User: The target is the anti-sigma factor antagonist from Rhodobacterales.

Target sequence: MNITSETTGDLQILTVHAQRIDAVAAIQFKDTVRELTADQDTAVVLDLSQVDFIDSSGLGAIVASMKQLGKERPLHLAGLTPIVSKVFALTRMERVFKIFKSPHEAVQIDEAKSA

Starting nanobody, numbered sequentially along the chain: QVQLVESGGGLVQPGGSLRLSCAASGFNIGDYMMNWVRQPPGKGLEWVSGIFGEDGFKTYADSVEGRFTIIRDNDKKMVYLQMTSLKTEDTAVYYCAKDIIFKMTPSGVTIILTSEGQGTQVTVSS

In silico complex, binder last:
């Protein structure tokens, strides 16, 4: 799974460079997120703006990644595409995660809190 | 070999209760989002509830929240749906599913089951 990491302020931004998070990709997605986040302790923002397909295994992988980070290290989401946004609404996952319109929005809000 | 067997359906009156069971074999149910999905007569599939993770994280469709409870027993490889305050609109075949696919349509999101049992009928009628 091609995921890139960038740290901006107190946030680690993970950008998913894939169109699908599905049963085929779910294990690799979870493992890649674990590897990229292993050496940091900041909150994580997962940029899903390129993802336009997700199944129940993909949902499971995202929540598994949240639990893997633990309570002290929030996992936030950003840039949900229309289909992914509707899947999150259908399954009530929008209640679980803080969801930003973009990683830029997340950075702006985080900087305001730290000021 | 993945197998899912639903049971516990039946005929109940409005306001009644049922507990559906799903026996799973061939996989570790704790590693997946386990789902209840239903098909009302003459209609498409409707997602009802999901549970996953070791902590048993749970979500529910708006139409059943507060009335249905999803329960998982990893040791017994069982998933349950405790249904209360049943309504005639809850009449459907209920499926336990390991894998579901969400498909965008003009009318919203529909679902496709790829690993499910044969279903158990719930009929809510006076």
């Amino acid at each position: 799974m091609n995921i890139t990491s960038e740290t901006t302020g107190d946030l680690q931004i993970l950008t998913v460079h894939a169109q699908r998070i599905d049963a085929v990709a779910a294990i690799q997605f979870k493992d890649t997120v674990r590897e990229l986040t292993a050496d940091q302790d900041t909150a994580v923002v997962l940029d899903l703006s390129q993802v336009d397909f997700i199944d129940s295994s993909g949902l499971g992988a995202i929540v598994a990644s949240m639990k893997q980070l633990g309570k002290e290290r929030p996992l936030h989401l950003a840039g949900l595409t229309p289909i992914v946004s509707k899947v999150f609404a259908l399954t009530r996952m929008e209640r679980v995660f803080k969801i930003f319109k973009s990683p830029h929005e997340a950075v702006q809000i985080d900087e305001a809190k730290s000021a | 070999q993945v197998q899912l067997v639903e049971s516990g359906g039946g005929l109940v009156q409005p306001g009644g209760s049922l507990r559906l069971s799903c026996a799973a074999s061939g996989f570790n149910i704790g590693d997946y989002m386990m789902n209840w999905v239903r098909q009302p007569p003459g209609k498409g599939l409707e997602w009802v509830s999901g549970i996953f993770g070791e902590d048993g994280f749970k979500t529910y469709a708006d139409s059943v929240e507060g009335r249905f409870t999803i329960i998982r027993d990893n040791d017994k490889k069982m998933v349950y749906l405790q249904m209360t305050s049943l309504k005639t609109e809850d009449t459907a075949v209920y499926y336990c599913a390991k894998d579901i696919i969400f498909k965008m349509t003009p009318s919203g999101v529909t679902i496709i089951l790829t690993s499910e049992g044969q279903g158990t009928q719930v009929t809510v009628s006076s």

All structures and binding outcomes here are predictions, with no measurements behind them.

What does I101T do to the binder?

Model: Predicted affinity is essentially unchanged. Threonine touches target F53 just as isoleucine does, so this contact seems to tolerate a smaller, more polar side chain. The starting sequence remains the working design.

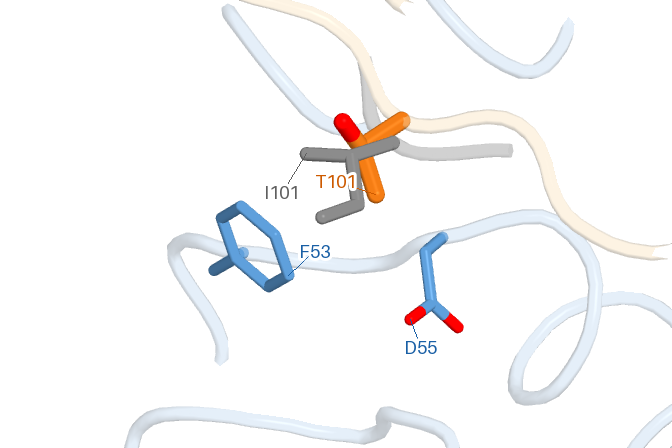
I101T near target F53 and D55, with the old side chain gray, the new one orange and target residues blue. Each close-up shows one of several predicted models, with close polar atoms joined by dashes; the discussion ignores those that don't recur across predictions.

User: What about M104L?

Model: It is predicted to bind about as well, so M104 stays. Leucine keeps methionine's contacts with target I83 and K86 but loses P82, which appears to matter little.

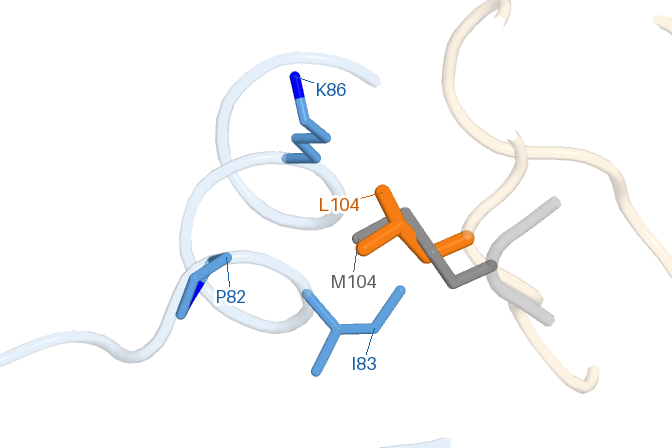
M104L beside target P82, I83 and K86.

User: How does D99Q fare?

Model: Predicted affinity increases. Aspartate hydrogen-bonds to target S57, whereas glutamine bonds to target D55. Replacing a negative charge near that acidic residue with a neutral hydrogen-bond donor plausibly relieves repulsion. D99Q enters the working design.

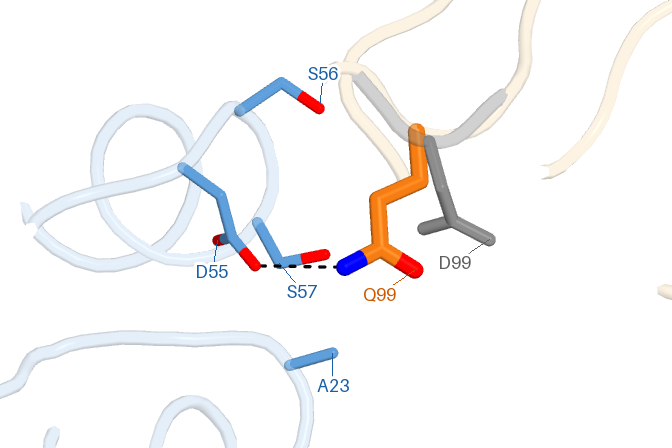
D99Q with target A23, D55, S56 and S57.

User: And I100L together with F102L?

Model: This design is predicted to bind far more weakly and is set aside. Binder position 100 loses its backbone hydrogen bonds to target S56. F102 spans target D55, L59, V87, L90 and T91, while leucine reaches only V87 and L90. Other contacts shift too, with binder I101 leaving target F53. Either mutation could be responsible.

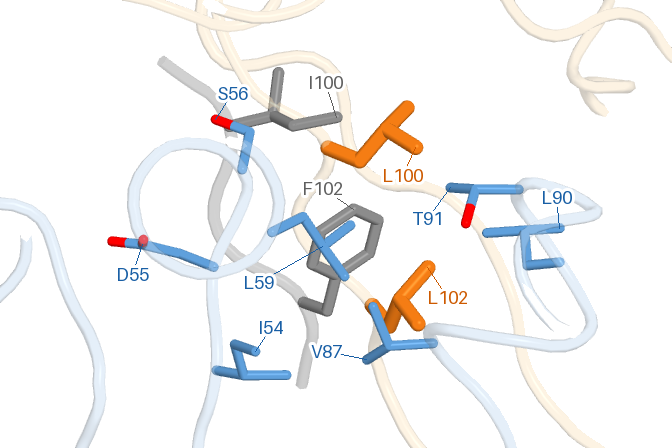
I100L and F102L among target S56, L59, V87, L90 and T91.

User: What happens with F57D and M104Y?

Model: The pair is computed to be unfavorable, so neither is kept. Binder F57 lies against target K67, M93 and V96; aspartate offers only a salt bridge to K67. Y104 trades target P82 and K86 for F53, V87 and a hydrogen bond to the I54 backbone. The new polar bonds may not repay the lost hydrophobic contact, though the mutations are not separated.

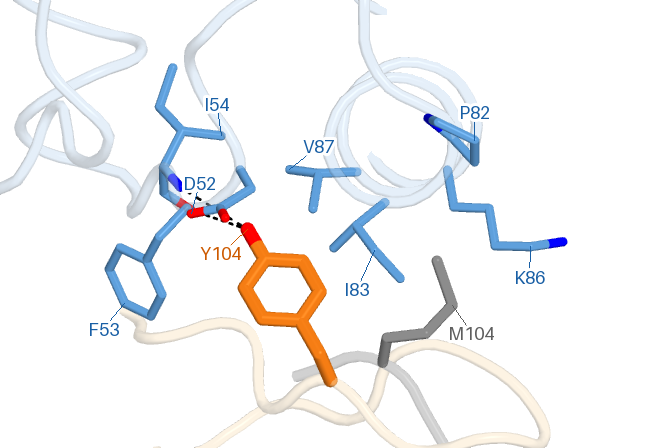
M104Y with target F53, I54, P82, I83, K86 and V87.

User: How about Q99L with V109L?

Model: The design is predicted to bind more tightly, and both mutations join the working design. L99 rests against target D55 instead of hydrogen-bonding to it. V109 meets only target K86, while the longer leucine also reaches I83, V87 and L90. Covering that largely hydrophobic helix face may explain the gain, even as binder W47 loses target L90, but L99 could contribute too.

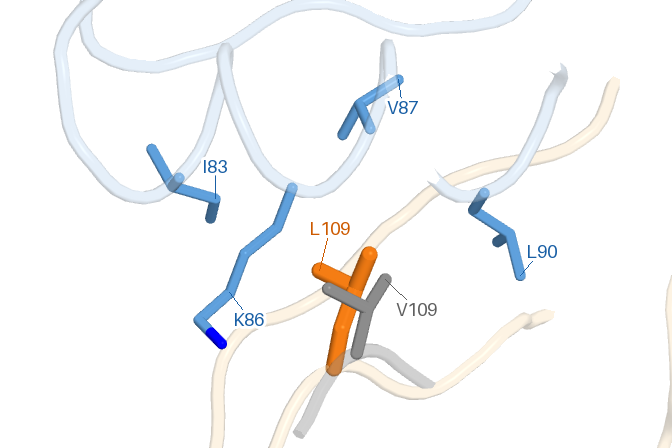
V109L against target I83, K86, V87 and L90.

User: What do L99D and M104L do together?

Model: Predicted affinity decreases, and the working design stands. D99 gives up contact with target D55 and only grazes S56 and S57, while L104 still meets target I83 and K86. Since M104L alone is neutral in the starting design, the returning negative charge is the likelier cause.

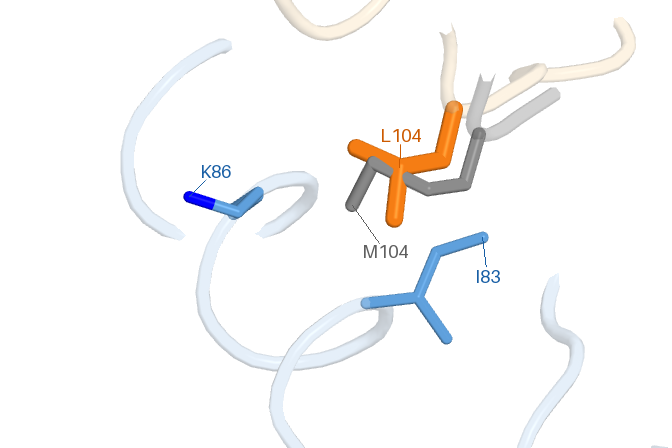
M104L next to target I83 and K86.

User: And M33V plus F52Y?

Model: This design is predicted to bind better and becomes the working design. The shorter V33 leaves target M93 and just brushes S56 and G60. Y52 keeps target V63 and exchanges G60 and A64 for M93. Tyrosine may fill space that the binder's methionine vacates, but neither mutation can be credited alone.

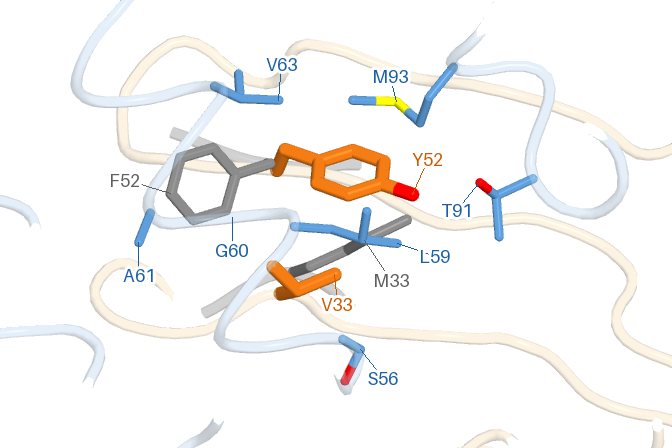
M33V and F52Y around target S56, G60, V63 and M93.

User: What is the effect of I100T?

Model: The design is less likely to bind, by the model, and is dropped. The backbone hydrogen bonds to target S56 persist, so the contacts do not explain the loss. Threonine's polarity may be a poor fit here.

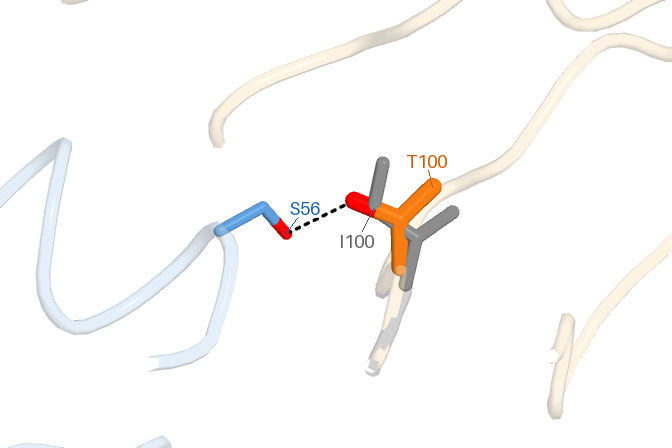
I100T beside target S56.

User: And I100V?

Model: Predicted affinity increases, so the working design takes V100. Again the backbone bonds to target S56 are unchanged and offer no explanation. Valine resembles threonine in shape but is nonpolar, suggesting that a small, hydrophobic, beta-branched residue best supports this loop.

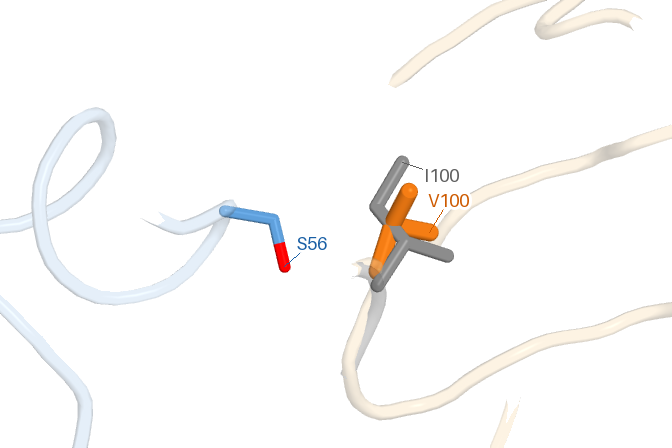
I100V beside target S56.

User: What about Y52F with L99D?

Model: The pair is computed to be strongly unfavorable and is not kept. F52 retains target M93 but moves from V63 to L59 and G60. D99 swaps contact with target A23 and D55 for a hydrogen bond to S57, and binder F102 loses target L59. Charge repulsion again fits, though losing the tyrosine hydroxyl may also matter.

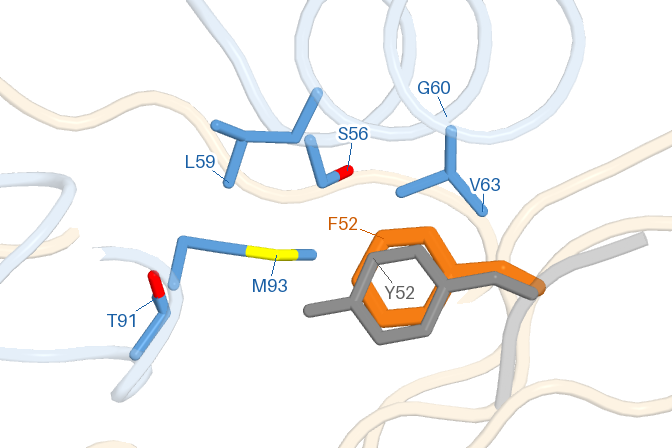
Y52F with target L59, G60, V63 and M93.

User: How do Y52L and M104I fare?

Model: This design is predicted to bind much worse, so Y52 and M104 stay. L52 holds target V63 but loses M93, and I104 holds target I83 but loses K86. Both replacements have less reach, which probably thins the interface, although their shares of the loss are unknown.

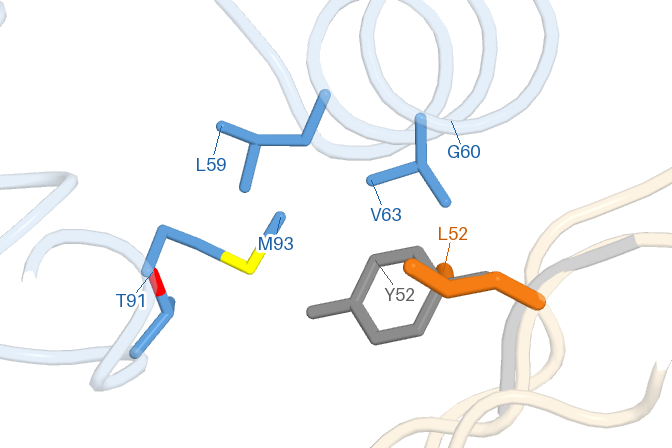
Y52L near target V63 and M93.

User: What does V100Q do?

Model: Predicted affinity decreases sharply, and V100 is retained. The backbone still bonds to target S56, while target R92 loses its packing with binder D62 and meets binder W47 instead. That hardly explains so large a drop; a long polar side chain may unsettle the loop.

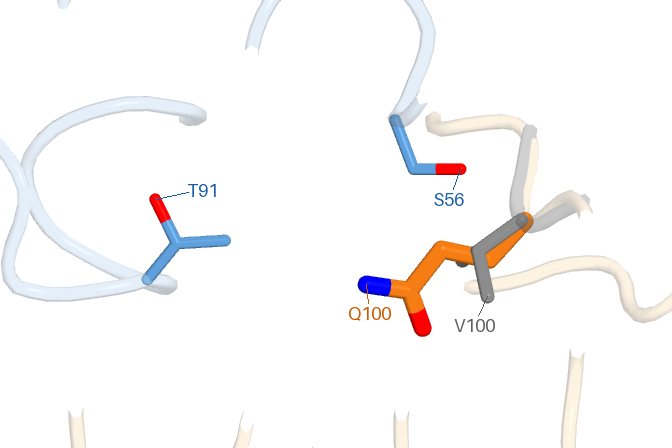
V100Q with target S56 and T91.

User: And V100Q combined with F102M?

Model: The design is far less likely to bind, by the model, and is discarded. It cannot be placed reliably on the target, so the fate of the bonds to target S56 and of binder F102's broad contacts is unclear. V100Q is already very unfavorable alone, leaving methionine's effect unresolved.

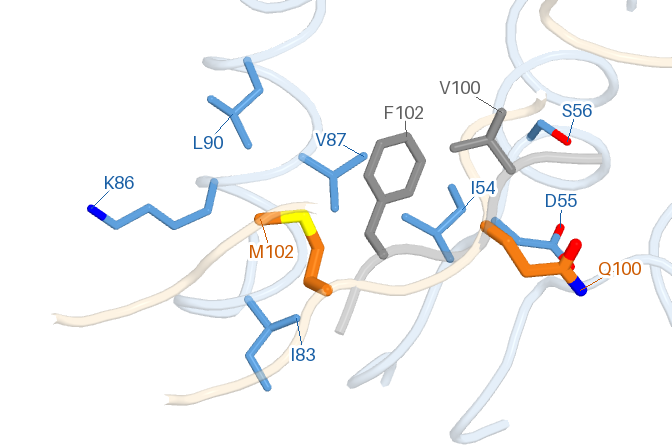
V100Q and F102M with target D55, S56, V87 and L90.

User: What happens with Y52W and K98N?

Model: Predicted affinity stays about level, and the working design is unchanged. Tryptophan keeps target V63 and M93 and adds S56, L59 and T91. Binder position 98 only skims the target near S56 either way. A wider footprint brings no evident gain in this pair.

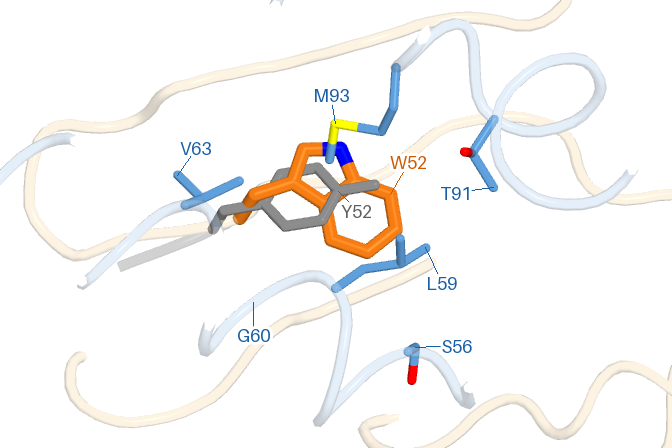
Y52W among target S56, L59, V63, T91 and M93.

User: How about L99N with F102I?

Model: The design is predicted to bind much more weakly, and neither mutation is adopted. N99 leaves target A23 but hydrogen-bonds to D55, S56 and S57. I102 loses target D55, L59 and T91, and binder L109 slips off target V87 and L90. The added hydrogen bonds apparently cannot offset the lost packing, though either mutation may contribute.

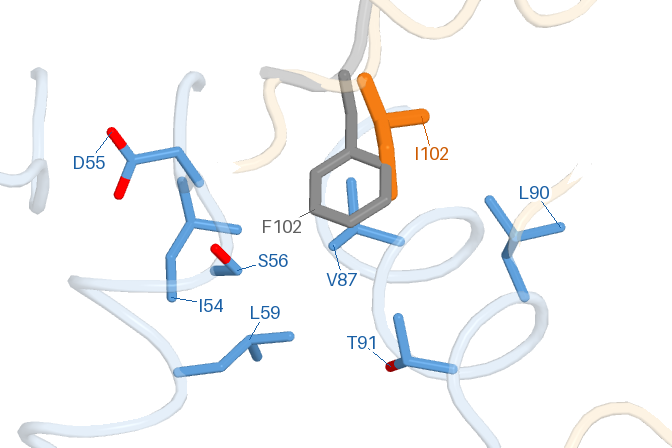
F102I with target D55, L59, V87, L90 and T91.

User: Which design is best overall?

Model: The working design, carrying M33V, F52Y, D99L, I100V and V109L relative to the start. It is predicted to bind far more tightly than the starting nanobody, with a confidently modelled interface.

Its sequence: QVQLVESGGGLVQPGGSLRLSCAASGFNIGDYVMNWVRQPPGKGLEWVSGIYGEDGFKTYADSVEGRFTIIRDNDKKMVYLQMTSLKTEDTAVYYCAKLVIFKMTPSGLTIILTSEGQGTQVTVSS

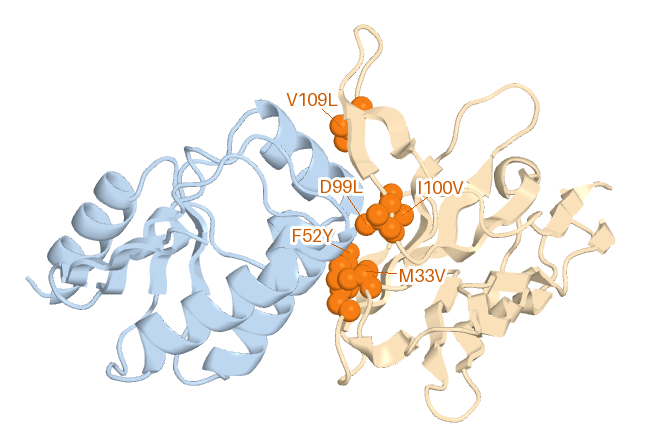
The final complex, with the target pale blue, the binder pale orange and side chains that differ from the start as orange spheres.

User: What does this target want from a binder?

Model: The predictions favor hydrophobic cover for its helices. Binder F102 spans target L59, V87, L90 and T91, with W47, M104 and L109 covering more of the I83 to T91 stretch. The binder's aromatic Y52 and F57 together cover target V63, M93 and V96. Much of this evidence comes from paired mutations, so individual preferences are tentative.

Near target D55 and S56, the predictions favor an uncharged residue such as leucine at binder position 99, and compact valine at 100, whose backbone bonds to S56. Binder D55 forms a salt bridge with target K67, as binder D62 and E65 do with target R92, though no mutation tests these.

The predictions argue against aspartate at binder position 99, polar side chains at 100, and replacing the aromatic rings at 52, 57 or 102, even in designs that gain hydrogen bonds or a salt bridge.